A phenylalanine in a surface loop is the landmark of this site on XisI, a protein from Chloroflexota. The binder is an antibody Fv, with its heavy chain (HC) and light chain (LC) each numbered sequentially. Every structure and binding outcome here is computed, and nothing has been measured.

Target: MDRIDDYVEVVRHAVADYANATTFQASTFFSQDDEHDIYSVIVVPDLPRPFPARVVVMARIVGENIVIDEDTTDRPLYEALLRRGIPREKIILAYAGEQPPASN

Starting Fv: VH: EVQLVESGGGVVQPGGSLRLSCAASGFTMSGALMSWIRQAPGKGLEWVSGILTLFDVTYYRDSVKGRFTISRDNSRKTLYLQMNSLRAEDTAVYYCARFVEDKETGTPASYWGQGTTVTVSS VL: DIVMTQTPLSLPVTPGEPASISCRSNQDLLNSKGNTLLEWYLQKPGQSPRLLIYKVSNRYSGVPDRFSGSGAGTDFTLRISRVEAEDVGVYYCMQSFEVRLTFGQGTKVDIK

That phenylalanine is target F24, met by HC L33, L52 and F99. Nearby, HC L54 and F55 cover target V43, while HC CDR1 reaches target D74 and LC K33 pairs with target D46. Each variant is built on the template, meaning the best design so far.

## Variant 1: HC 99 and 103

With F to Y at position 99 and K to R at position 103, both in HC CDR3, the variant is predicted to perform on par with the template. Y99 still rests on target F24. R103 keeps the lysine's hydrogen bond to the target T28 backbone and adds bonds to the T28 side chain and A19 backbone. The extra bonding brings no net gain, and neither change is kept.

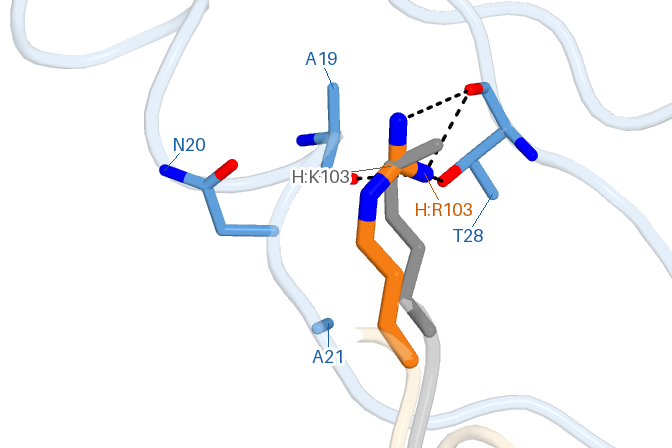
HC K to R at position 103 beside target A19, N20, A21 and T28, with the old side chain gray, the new one orange and the target blue. Each close-up shows one of several predicted models, with close polar atoms joined by dashes; the text counts only contacts that most of the models share.

## Variant 2: HC 33 and LC 37

L to I at HC position 33 and L to S at LC position 37: predicted binding is down. These CDR1 leucines lie against target F24 and graze target Q25, respectively. The variant yields no reliable pose, so there are no new contacts to interpret. The template stands.

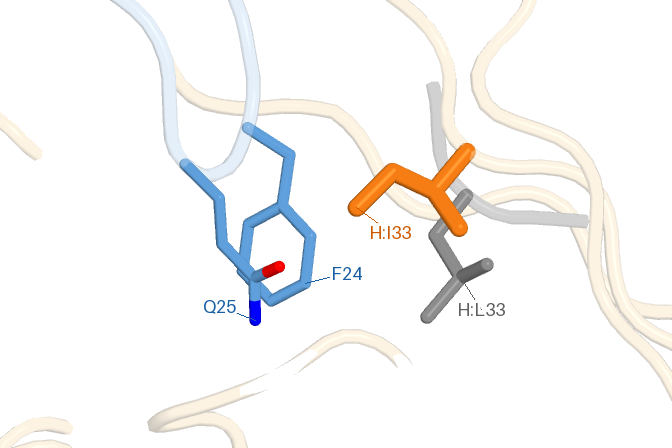
HC L to I at position 33, with target F24 and Q25.

## Variant 3: LC 37

Modelling L to S at LC position 37 alone places it level with the template, which stays. Serine gives up the faint touch on target Q25 at no apparent cost. That points to HC I33, alone or in combination, as the trouble in variant 2, perhaps because isoleucine branches so close to the backbone.

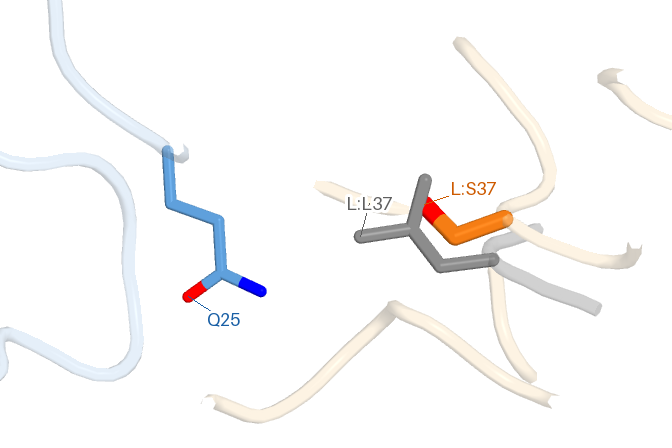
LC L to S at position 37, with target Q25.

## Variant 4: LC 32 and 37

Try S to F at position 32 and L to M at position 37 in LC CDR1, and binding holds steady, per the model. F32 keeps the packing on target L47 but has no hydroxyl to bond with its backbone, while M37 makes no lasting contact. This edge seems tolerant. Neither change is kept.

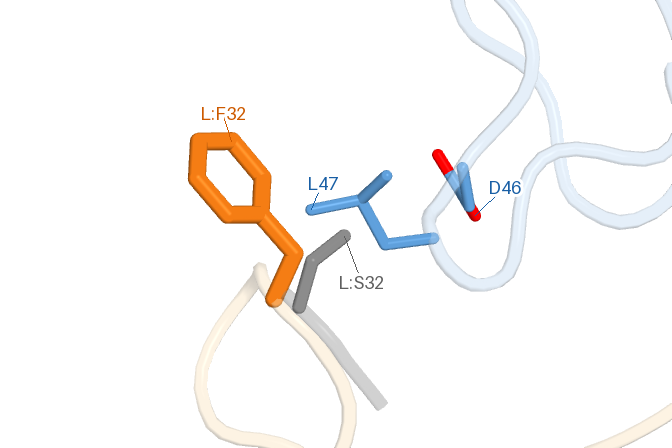
LC S to F at position 32, with target D46 and L47.

## Variant 5: HC 33 and 107

Adding L to G at HC position 33 and T to I at HC position 107 should make binding tighter. Glycine loses most of the contact with target F24, and CDR3 position 107 has no steady contact either way. Elsewhere, HC T28 and S30 gain packing on target R75 and T73, and HC F55 trades target R54 and T72 for A26. The loops may be settling differently, though neither change can be credited alone. This becomes the template.

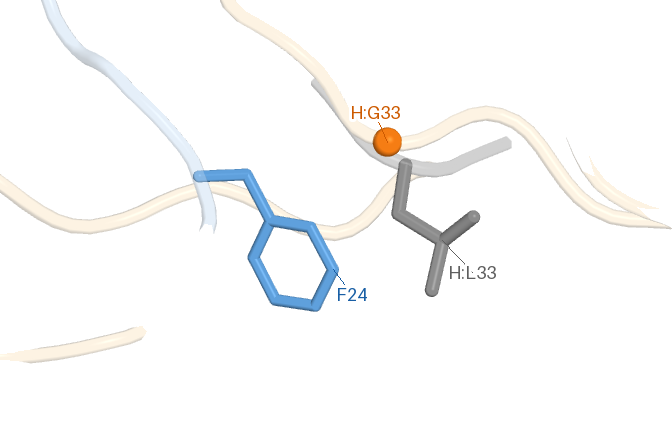
HC L to G at position 33, with target F24.

## Variant 6: HC 33 and 54

The variant with G to P at HC position 33 and L to F at HC position 54 is predicted to perform worse than the template. P33 restores packing on target F24, while F54, in CDR2, keeps target V56 but swaps V43 for T73. HC M29 and S30 lose their backbone hydrogen bonds to target D74. A rigid proline or a bulkier ring could be displacing CDR1, and both are dropped.

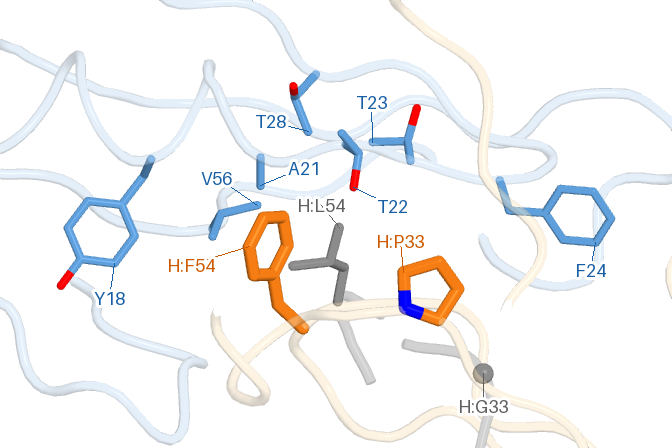
HC L to F at position 54 and G to P at position 33, with target residues including F24, T28 and V56.

## Variant 7: HC 99

F to W at HC position 99: predicted binding is down, and the template stays. Both rings sit against target F24, so the contacts don't explain the drop. Since tyrosine appears tolerated in variant 1, the larger indole may simply fit less well.

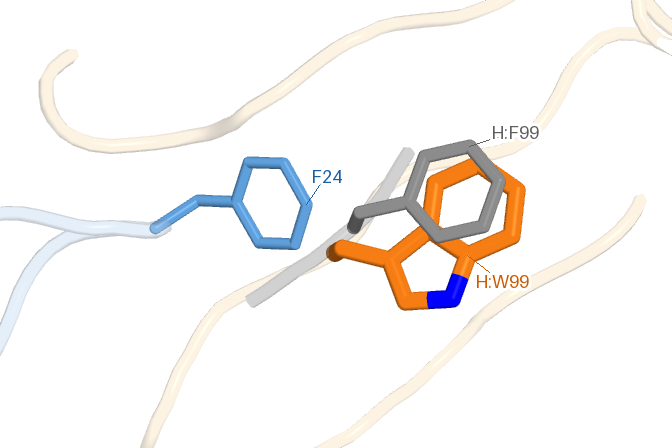
HC F to W at position 99, with target F24.

## Variant 8: HC 58

The prediction for T to S at HC position 58 puts it above the template. Neither residue makes steady target contact. Removing a methyl group might help CDR2 settle, but the contacts offer no explanation. S58 joins G33 and I107 in the template.

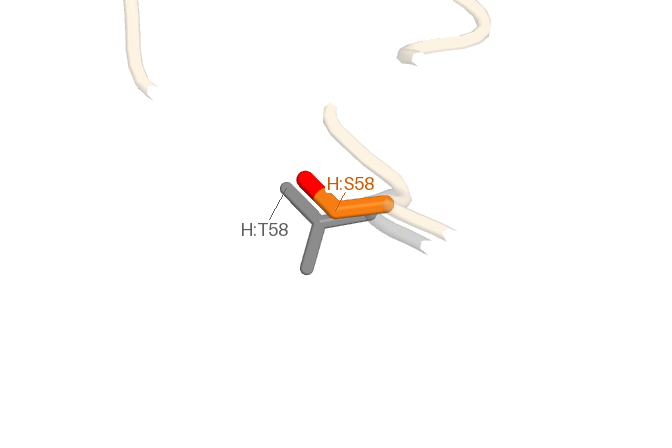
HC T to S at position 58, with no target residue near enough to draw.

## Variant 9: HC 33 and 109

Try G to L at HC position 33 with A to S at HC position 109, and modelled binding holds steady. Leucine regains the packing on target F24, while position 109 stays out of steady contact. HC L54 picks up target T23, but the LC loses hydrogen bonds to target Q25 and S27. Gains and losses may cancel, and the template is unchanged.

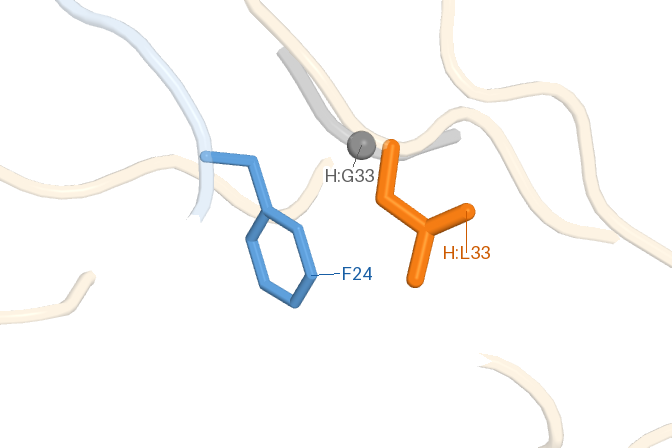
HC G to L at position 33, with target F24.

## Variant 10: LC 33

Making K to R at LC position 33 should leave binding about the same. Lysine hydrogen-bonds to target S27 and forms a salt bridge with D46, whereas arginine only brushes them. That exact geometry seems dispensable, at least while the positive charge remains. The template keeps lysine.

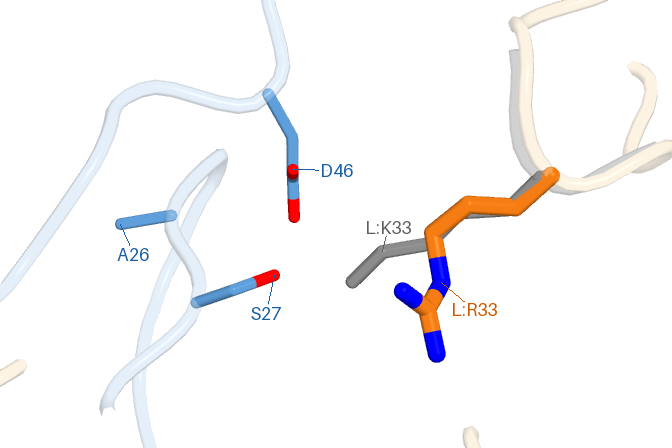
LC K to R at position 33, with target A26, S27 and D46.

## Variant 11: LC 96 and 99

With S to L at position 96 and V to Y at position 99 in LC CDR3, the variant is expected to perform worse than the template. L96 keeps the backbone bond to target Q25 and adds packing on F24. Y99 extends from target L47 to R49 and F51. Crowding could outweigh the added contact, though it is unclear at which position. Both are dropped.

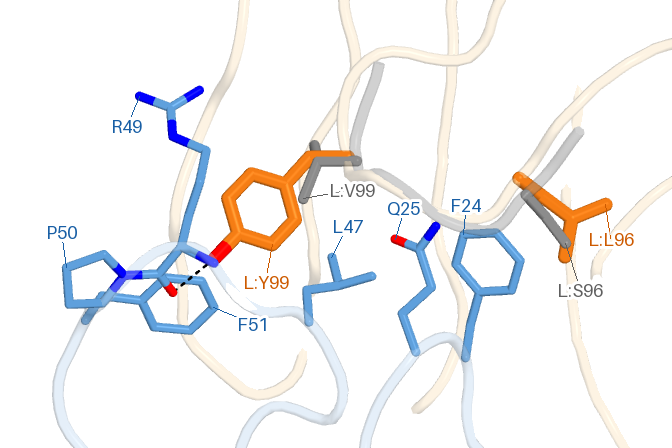
LC V to Y at position 99 and S to L at position 96, with target F24, Q25, L47, R49, P50 and F51.

## Variant 12: HC 30 and 52

S to H at HC position 30 and L to I at HC position 52: computed binding is down. H30 preserves serine's contacts with target T73 and D74, but I52 only skims target F24 and F51, which leucine packs against. The salt bridge from HC K77 to target D74 also goes, along with HC K103's bonds to the target backbone. Looser packing at 52 is a plausible contributor. The template stays.

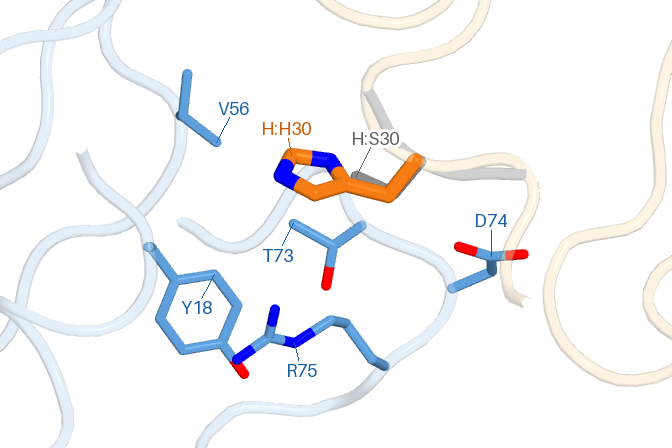
HC S to H at position 30, with target residues including T73, D74 and R75.

## Variant 13: HC 33 and 108

Modelling G to L at HC position 33 with P to T at HC position 108 places the pair above the template. Leucine again meets target F24, and HC G31 shifts its backbone bonding from target F24 to T22 and T23. Position 108 has no steady contact before or after. Since the same leucine brings no net gain in variant 9, replacing proline may matter, perhaps by relaxing CDR3. Both changes carry forward.

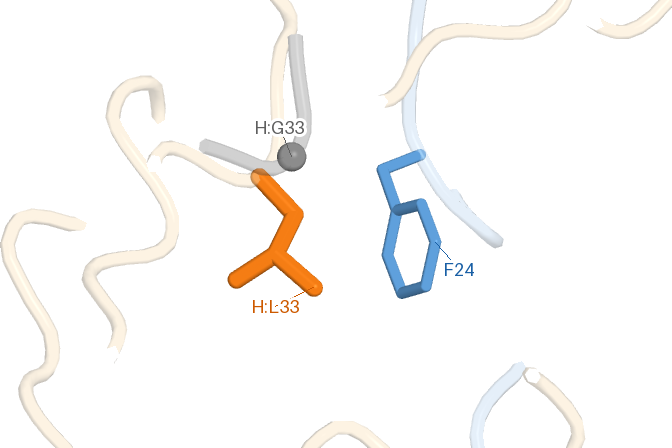
HC G to L at position 33, back against target F24.

## Variant 14: HC 56 and 99

Try D to S at HC position 56 and F to E at HC position 99, and binding drops sharply, per the model. Position 56 hardly reaches target R54 in either form. E99 still lies against target F24, now putting a carboxylate against a nonpolar ring, and CDR1 loses backbone bonds to target T23 and D74. Burying that charge is the likelier cost, although removing an acid near R54 could contribute. Neither is kept.

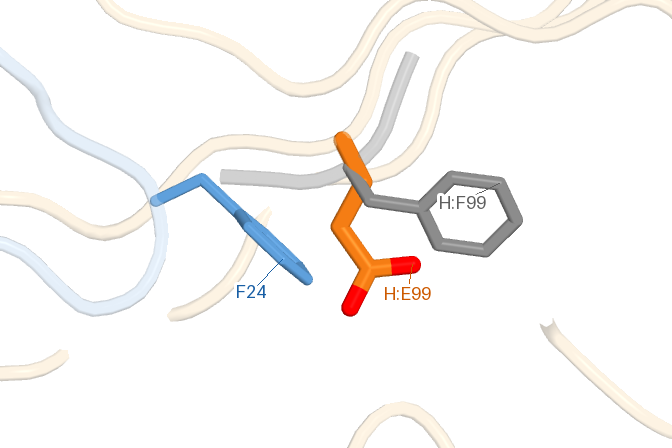
HC F to E at position 99, with target F24.

## Variant 15: HC 100 and LC 96

Adding V to M at HC position 100 and S to A at LC position 96 should make no real difference to binding. M100 sits on target T22 as valine does. A96 retains both the packing on target F24 and the backbone bond to Q25, suggesting that the serine hydroxyl is unnecessary. The template stays.

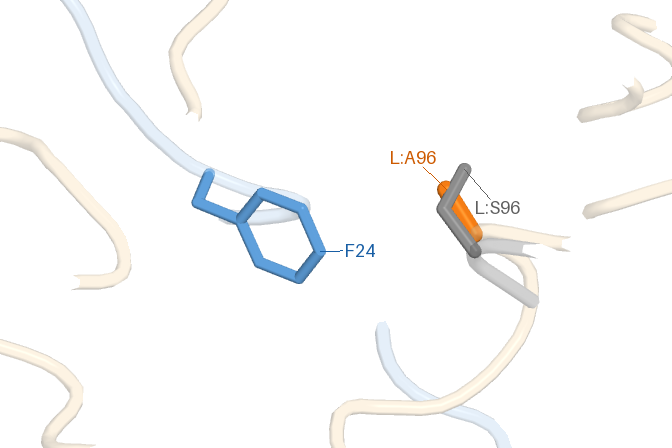
LC S to A at position 96, with target F24.

## Variant 16: HC 31 and 54

The variant with G to R at HC position 31 and L to A at HC position 54 is predicted to perform worse than the template. R31 reaches target Y18 and A21, but the backbone pairing moves from target T23 to F24. A54 keeps target V43 and bonds to the R54 backbone, yet loses V56. HC R72 also ends up near target R54. Lost hydrophobic cover and charge repulsion may both count, and the pair is dropped.

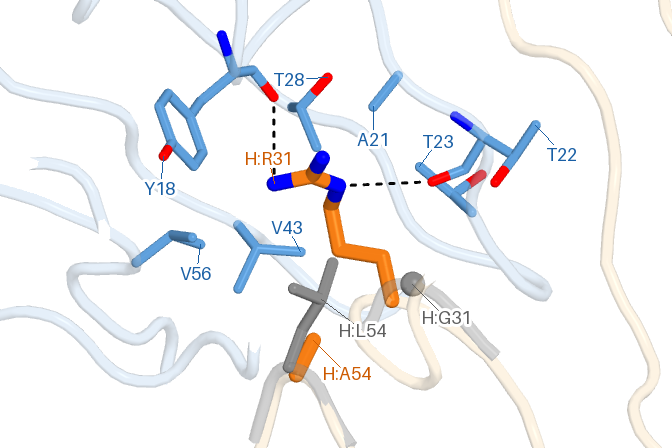
HC G to R at position 31 and L to A at position 54, with target residues including Y18, T22, T23, V43 and V56.

## Variant 17: HC 52 and LC 97

L to A at HC position 52 and F to R at LC position 97: predicted binding is down. Alanine no longer reaches target F24 or F51. R97 stays on target P48, but LC positions 96 and 97 lose their backbone bonds to target Q25, which bonds to HC E101 and LC N31 instead. As in variant 12, thinner packing at 52 is a suspect, without being isolated. The template stays.

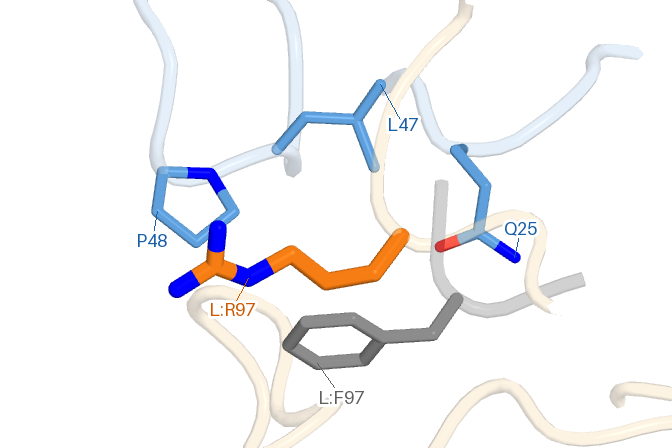
LC F to R at position 97, with target Q25, L47 and P48.

## Variant 18: HC 29 and 54

The prediction for M to F at HC position 29 with L to W at HC position 54 falls far below the template. F29 keeps the backbone bond to target D74 and adds packing there. W54 spreads beyond target V43 and V56 onto A21, T23 and T28, while neighboring HC F55 loses target A26, V44 and its backbone bond to R54. The indole may be levering F55 away. Neither change is kept.

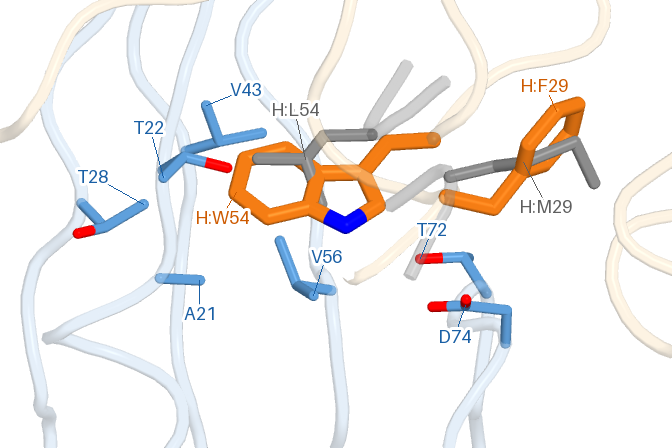
HC L to W at position 54 and M to F at position 29, with target residues including T28, V43, V56 and D74.

## What this target wants

The best design is variant 13, predicted to bind far better than the start, with moderate confidence in its modelled interface.

Final Fv: VH: EVQLVESGGGVVQPGGSLRLSCAASGFTMSGALMSWIRQAPGKGLEWVSGILTLFDVSYYRDSVKGRFTISRDNSRKTLYLQMNSLRAEDTAVYYCARFVEDKETGITASYWGQGTTVTVSS VL: DIVMTQTPLSLPVTPGEPASISCRSNQDLLNSKGNTLLEWYLQKPGQSPRLLIYKVSNRYSGVPDRFSGSGAGTDFTLRISRVEAEDVGVYYCMQSFEVRLTFGQGTKVDIK

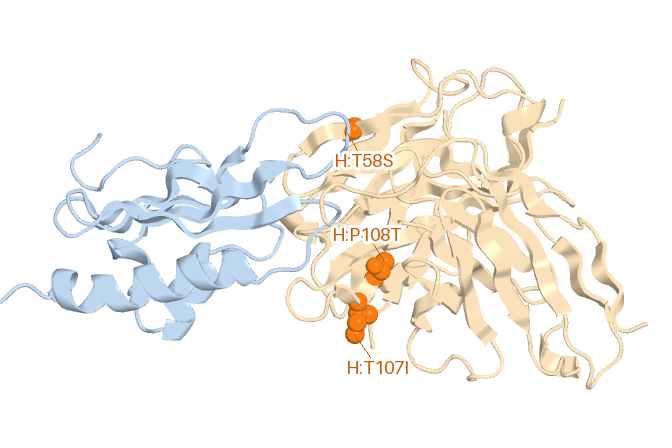
The whole final complex, with the target pale blue, the binder pale orange and side chains that differ from the start as orange spheres.

Its net changes are all HC: T to S at position 58, T to I at position 107 and P to T at position 108. None makes steady target contact, so their predicted benefit is presumably indirect, and only S58 is tested alone.

The predictions favor well-fitted hydrophobic side chains around target F24: phenylalanine or possibly tyrosine at HC 99, leucine at HC 52, and leucine at HC 33, where glycine is also tolerated. They favor leucine at HC 54 over target V43 and V56, beside an undisturbed HC F55. Variants with smaller or larger residues at 54 all fare worse, though each carries a second change.

Around this core, the favored design holds target T22, T23, Q25 and D74 largely through backbone hydrogen bonds from HC CDR1 and both CDR3 loops. HC G31 and LC 96 are small, and lysines at HC 77 and LC 33 meet target D74 and D46. LC CDR1 looks the most forgiving region.

The predictions disfavor tryptophan at HC 99 and, less certainly, an acid there, isoleucine or proline at HC 33, and added bulk in LC CDR3. Touching more of this target does not by itself improve predicted binding.